# Designing a minibinder for a bacterial Trp operon repressor homolog

The target was a bacterial Trp operon repressor homolog: MKPHWHKFLSLCLKAKNQTELSQLLDCFLTIEEKNDIADRYTIIQELLKEKLTQRDIALKYHVSIAKITRGSNALKSLSDNTIQFLKKNMVS

Starting minibinder: SNAGLSLRERLRLLKREMDAAYEPKAEEILGQAEAKIAAIRARLGGSPEAARQIKEVEDEKYKKELASDAVFDREYERRKREIRAQ

Backbone model:
Amino acid sequence: MKPHWHKFLSLCLKAKNQTELSQLLDCFLTIEEKNDIADRYTIIQELLKEKLTQRDIALKYHVSIAKITRGSNALKSLSDNTIQFLKKNMVS
Amino acid sequence: SNAGLSLRERLRLLKREMDAAYEPKAEEILGQAEAKIAAIRARLGGSPEAARQIKEVEDEKYKKELASDAVFDREYERRKREIRAQ
């Protein structure tokens, strides 16, 4: 991991609210990168709900199978604690 | 053509091209797993043995997805370096 990654995370934690964080991220992310993050959020949320198949998610949200696959693989690499945190905060 | 496009625009177009080029492989891997799971369910229903065999199919699918992602990532980084060197 590049050394400034941890500095970036520390900077994000200093934002006091969503507006400040959004303005901060405008300095680091392009529109396309933000859209990819938003797609990843939707994919992770639907995968955690366990109501739709991967193919259903692709059809409903107009996202590529490759993006859904990458999201599914990201979930499989996470610790149990992180999965529970995401379920608590992203599902209902 | 790419003539007159900024570096940022060329990198954006590269990503769109790469995503499109790798979508058929992602579809193939998913489709193969779907077909195997359907066959298991037709034969074994919702039995515990069906669940075990479906898990094996899903594990195999995951390995194929990781390998495909690694090929994508390696080629994408290579193509980005070529664009930045121009």

All structures and binding outcomes here were computed, not measured.

## 1. E23R/Y62W/D69V

In the binder's first helix, E23 lay against target S64 and I65 and hydrogen-bonded to the backbone of I65 and A66. In its second helix, Y62 touched target N73 and K76, and D69 met target R70 and N73.

Versus the starting baseline, this mutant was predicted to be a far weaker binder. It could not be placed reliably on the target. Arginine's side chain cannot accept backbone hydrogen bonds as glutamate's can, although any of the changes could have been responsible.

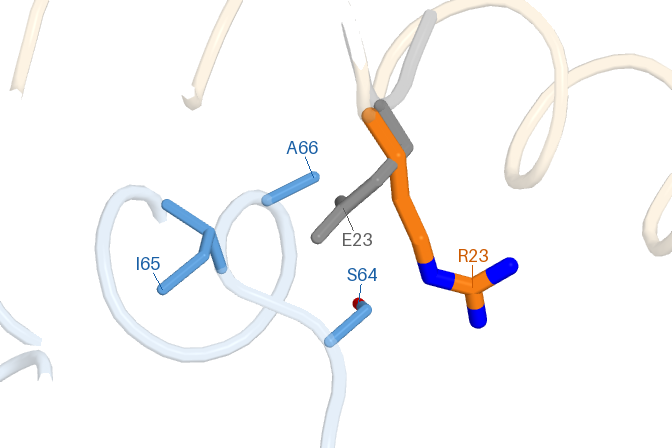
E23R overlaid on the baseline pose, with the old side chain gray, the new one orange, and target S64, I65 and A66 blue. Each close-up shows one of several predicted models, with close polar atoms joined by dashes; the text follows the consensus of the predictions, so the two can differ.

## 2. E23H/E27Y/Y62D

Alongside E23 and Y62, this mutant replaced first-helix E27, which formed a salt bridge with target R55 and touched I65.

For predicted binding, the combination was highly detrimental. No dependable pose emerged. Two rings may have fitted poorly where glutamates had lain around target I65.

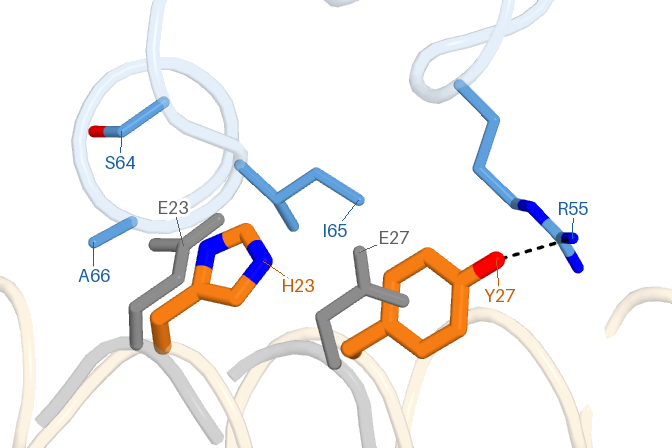
E23H and E27Y beside target R55, S64, I65 and A66.

## 3. K15Q/E65K/F72M

First-helix K15 paired with target D36. On the second helix, E65 rested against target T69, and F72 grazed target R70.

Put simply, the mutant was expected to stick far less tightly. Its placement was uncertain, but a lost salt bridge or a new positive charge near target R70 could have contributed.

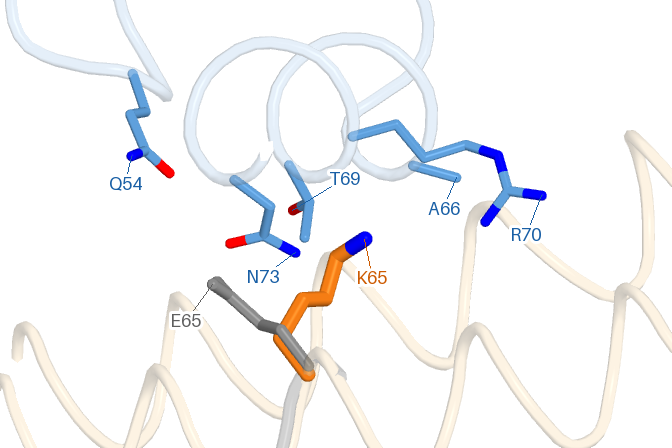
E65K overlaid on the baseline pose near target T69, R70 and N73.

## 4. E23P

Only E23, the binder's link to the backbone of target I65 and A66, changed here.

Against the baseline, E23P likely lost on binding by a wide margin. Its contacts could not be assigned. Proline lacks the carboxylate and tends to distort helices, so either effect might explain the loss.

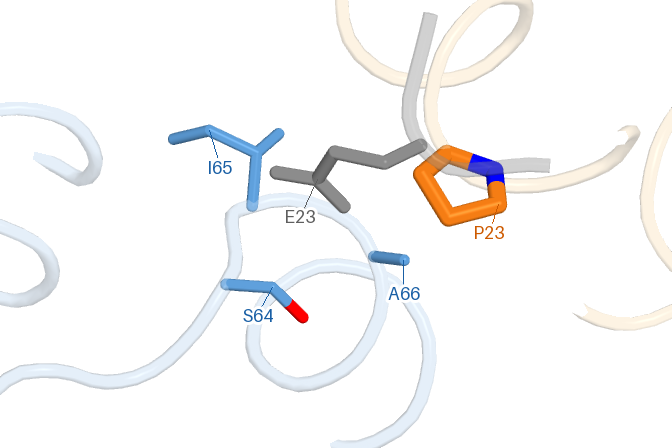
E23P beside target S64, I65 and A66.

## 5. K15G/L30Y/L66V

Besides K15, this mutant altered two binder leucines: first-helix L30, against target R55 and I65, and second-helix L66, against target N73.

It was probably a much weaker binder than the baseline, and its position remained unresolved. Glycine and valine suit helices less well than the residues they replaced, and tyrosine may have crowded target I65.

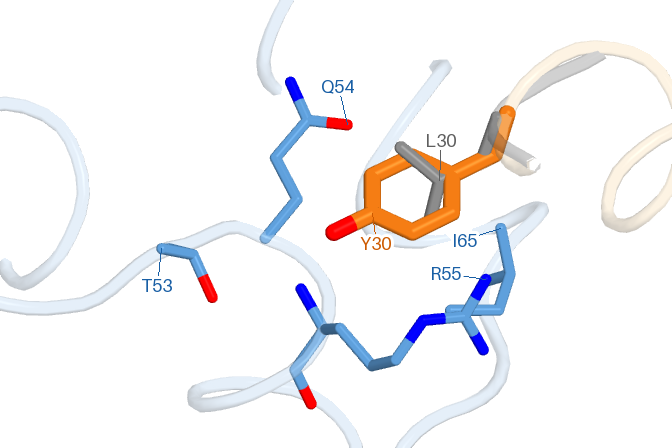
L30Y overlaid on the baseline pose near target Q54, R55 and I65.

## 6. K15H/E65F/L66Y

Rings replaced binder K15, E65 and L66, which had contacted target D36, T69 and N73, respectively.

As far as modelled binding went, the changes were detrimental. Without a trustworthy pose, a weakened charge pair and excess bulk were only possible explanations.

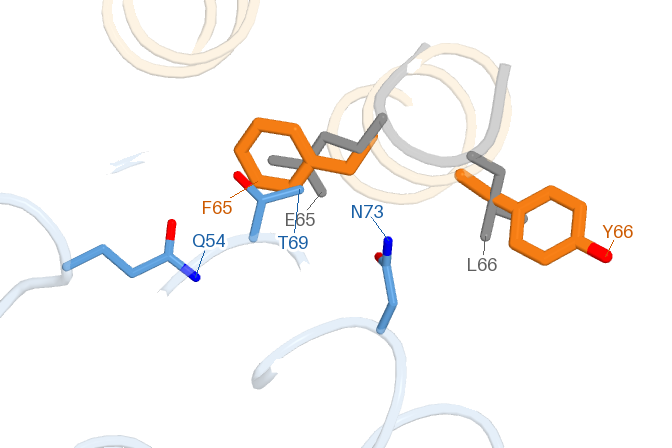
E65F and L66Y near target Q54, T69 and N73.

## 7. Y22E

Y22, in the binder's first helix, had no consistent contact with the target.

Y22E was predicted to make the binder stick more tightly, and it became the baseline. The new glutamate only brushed target A66. Elsewhere, binder E65 gained a backbone hydrogen bond with target N73, while binder Y62 lost its contact there. Negative charge near target R70 may have helped, though the contacts offered no clear explanation.

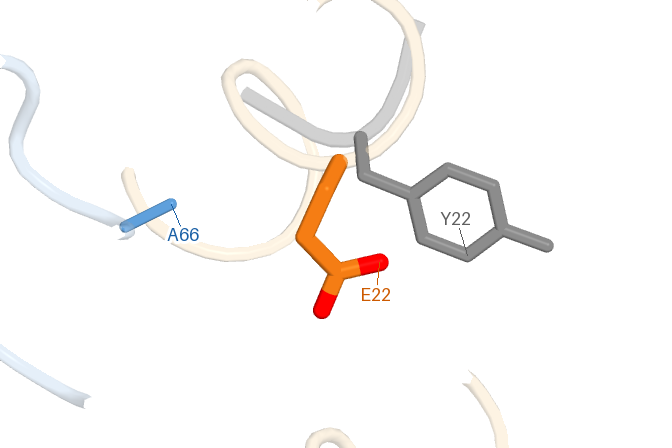
Y22E beside target A66.

## 8. E23R/E27R/F72K

Positive side chains replaced binder E23, which bonded to the target backbone, E27, which paired with target R55, and F72, which skimmed target R70.

Against the baseline, the mutant likely lost heavily on binding. No convincing complex was found. Repulsion from the target's arginines plausibly compounded the removal of the glutamate contacts.

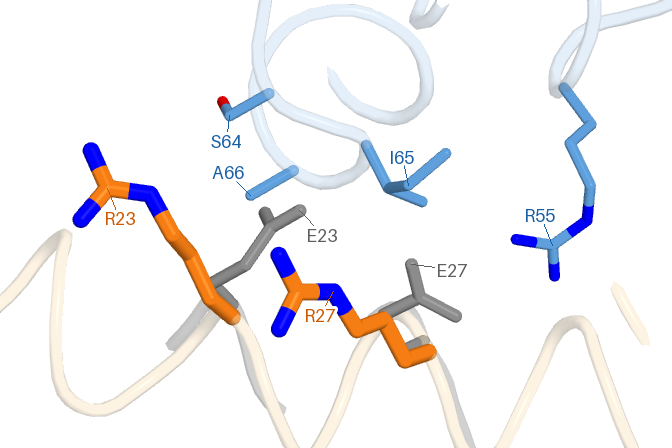
E23R and E27R overlaid on the baseline pose near target R55, S64, I65 and A66.

## 9. E27Q/A39R/E65N

Binder E27 contacted target R55 and I65, and binder E65 met target T69 and N73. First-helix A39 had no lasting target contact.

This mutant was probably a stronger binder than the baseline, and all three changes were carried forward. Q27 still touched target I65 and N65 still touched target T69, but their predecessors' bonds to R55 and N73 were gone. R39 stayed off the interface.

Elsewhere, binder E22 and K15 formed salt bridges with target R70 and D36, binder Y62 regained target N73, and binder K61 lost its hydrogen bond to target Q54. The gain may have come from this redistribution, with no single change identifiable as the cause.

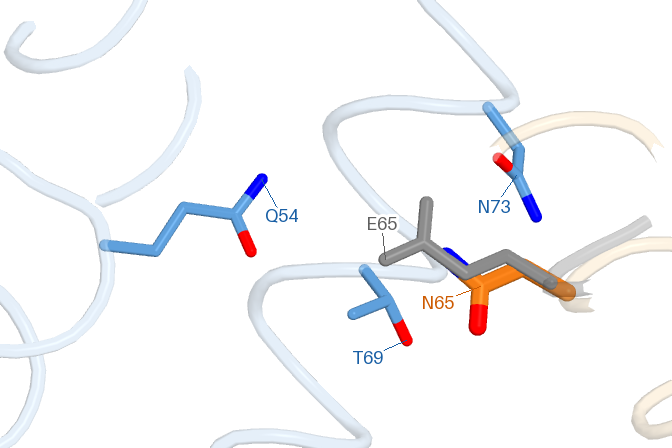
E65N near target Q54, T69 and N73.

## 10. D19E

First-helix D19 made no regular contact with the target.

For computed binding, D19E was roughly neutral, and it was not kept. The longer side chain brought its negative charge near target D36, apparently at little cost.

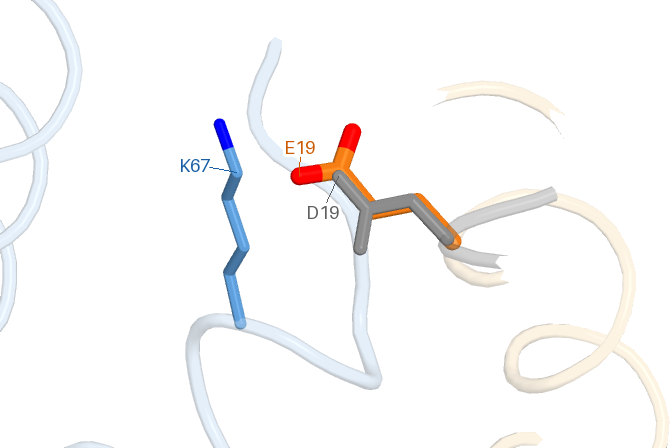
D19E with target K67.

## 11. N65E

This change restored the original glutamate at binder position 65, where asparagine lay against target T69.

Put simply, the mutant was expected to stick about as before, so the baseline stood. Glutamate also touched T69, suggesting that this contact did not depend on charge.

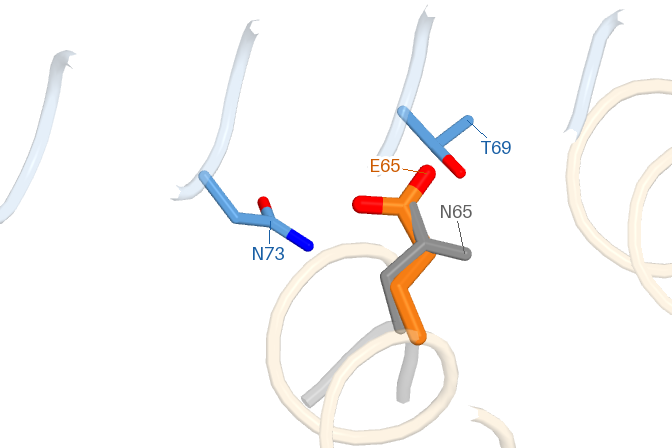
N65E beside target T69 and N73.

## 12. G46D/Y62Q/D69E

Binder G46 sat in a loop, off the interface, and Y62 touched target N73 and K76. Binder D69 now formed a salt bridge with target R70 as well as hydrogen-bonding to N73.

The mutant likely tied with the baseline on binding and was set aside. D46 made no steady contact, Q62 hydrogen-bonded to target K76, and E69 retained both partners but lost the salt bridge. Gains and losses may have cancelled.

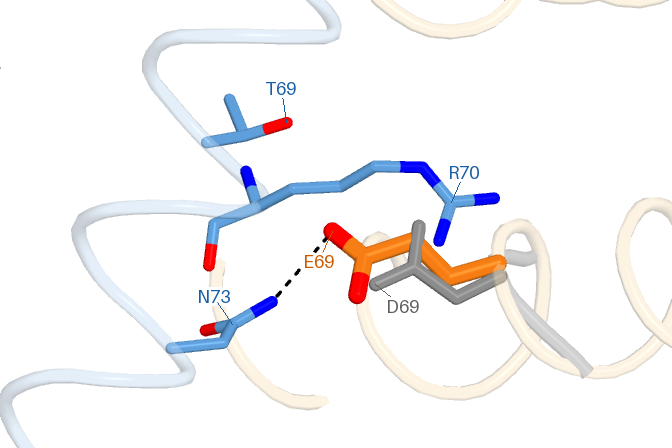
D69E near target T69, R70 and N73.

## 13. E23H/L30Y/N65L

Binder E23 and L30 both contacted target I65, while binder N65 rested on target T69.

Versus the baseline, this was probably a far weaker binder. Its pose was too uncertain to interpret. E23H and L30Y had each appeared in earlier losses, making both suspects, but neither was tested alone.

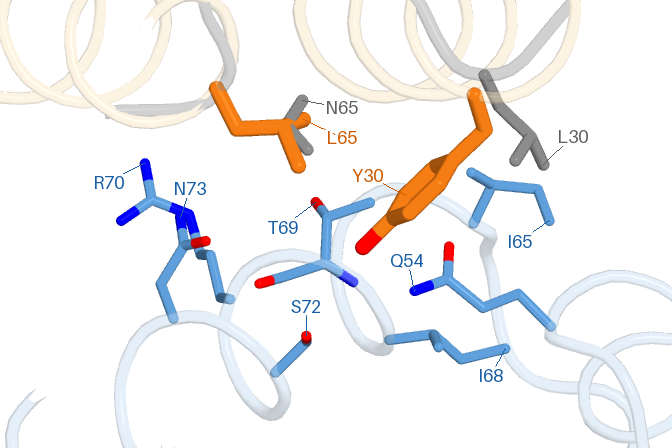
L30Y and N65L overlaid on the baseline pose near target Q54, I65, T69 and N73.

## 14. Q27A/L30F/L66G

Binder Q27 and L30 covered target I65, with L30 also reaching R55, and binder L66 leaned on target N73.

In terms of predicted binding, the changes were severely detrimental. No reliable arrangement emerged. Alanine and glycine presumably removed useful packing, and phenylalanine may have been too bulky for the leucine's place.

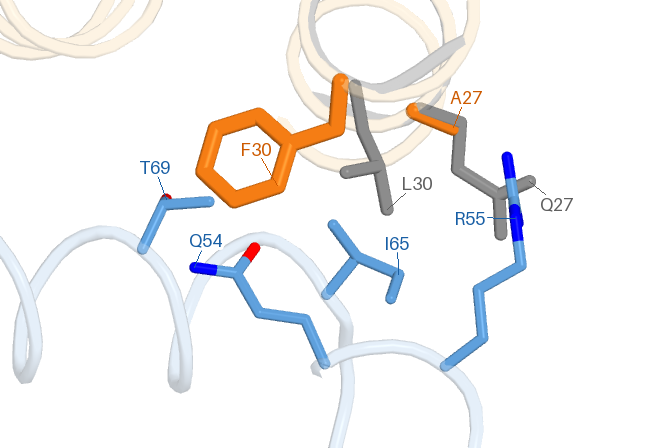
L30F and Q27A overlaid on the baseline pose near target R55 and I65.

## 15. Y62Q/N65E/D69E

Three second-helix changes seen earlier came together. Y62 had touched target N73 and K76, N65 target T69, and D69 target R70 and N73.

The combination was predicted to make the binder stick more tightly, and it became the baseline. Q62, E65 and E69 all hydrogen-bonded to target N73, whose amide can both donate and accept. E69 also exchanged the salt bridge with target R70 for a backbone hydrogen bond. Since N65E was neutral alone, as was the other pair alongside G46D, the benefit plausibly arose from a shared polar network.

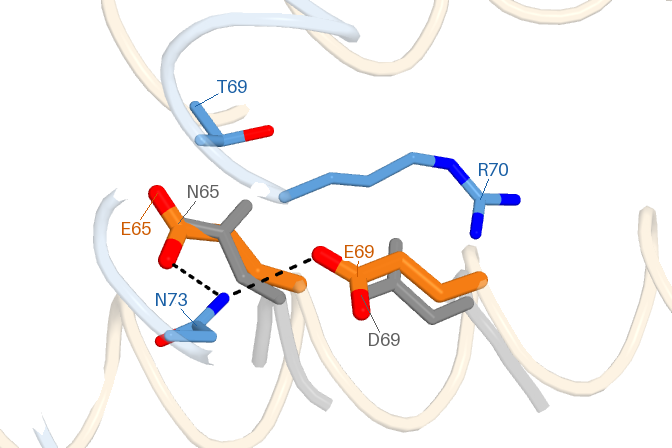
D69E and N65E beside target T69, R70 and N73.

## 16. E23D/E60A/K61Y

Binder E23 still lay against target S64 and I65 and bonded to the nearby backbone. In the second helix, E60 had no stable target contact, and K61 just reached target Q54.

Against the baseline, this mutant likely lost on binding and was dropped. D23 kept the backbone hydrogen bonds but no longer packed against target I65, while A60 and Y61 made no steady contacts. Aspartate's shorter reach may have mattered, although its effect was not isolated.

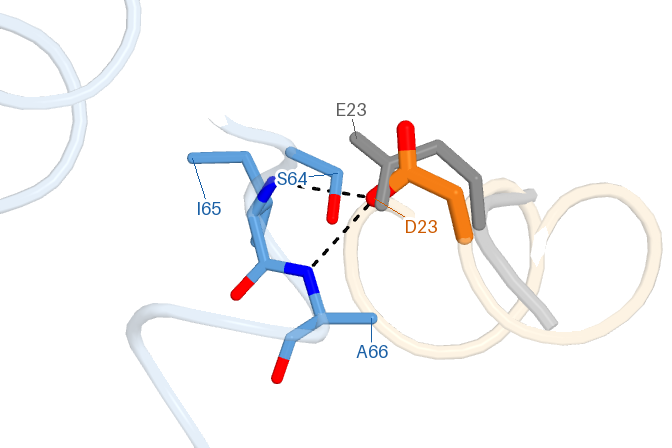
E23D beside target S64, I65 and A66.

## What the target wants from a binder

Mutant 15 was the best overall, with predicted binding far better than at the start. Its net changes were Y22E/E27Q/A39R/Y62Q/D69E.

Final sequence: SNAGLSLRERLRLLKREMDAAEEPKAQEILGQAEAKIARIRARLGGSPEAARQIKEVEDEKQKKELASEAVFDREYERRKREIRAQ

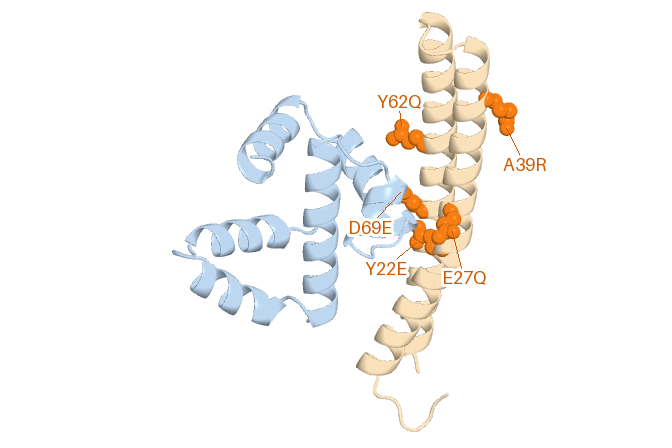
The final complex, with the target pale blue, the binder pale orange and side chains that differ from the start as orange spheres.

On the binder's first helix, the predictions favored glutamate at 23, to bond with the backbone of target I65 and A66, and glutamate at 22, to pair with target R70. A26, Q27 and L30 supplied small or medium side chains around target I65. Binder R12, K15 and E34 complemented the charges of target E32, D36 and R55, though R12, A26 and E34 were never varied.

On the second helix, they favored polar Q62, E65 and E69 together around target N73, with L66 packed alongside and the unvaried D73 paired with target R70.

They disfavored every mutant that replaced binder E23, put an aromatic ring at 30, removed K15 or L66, or placed positive charge at 27 or 65. Apart from E23P, these warnings came from combined changes, so the individual causes remained uncertain.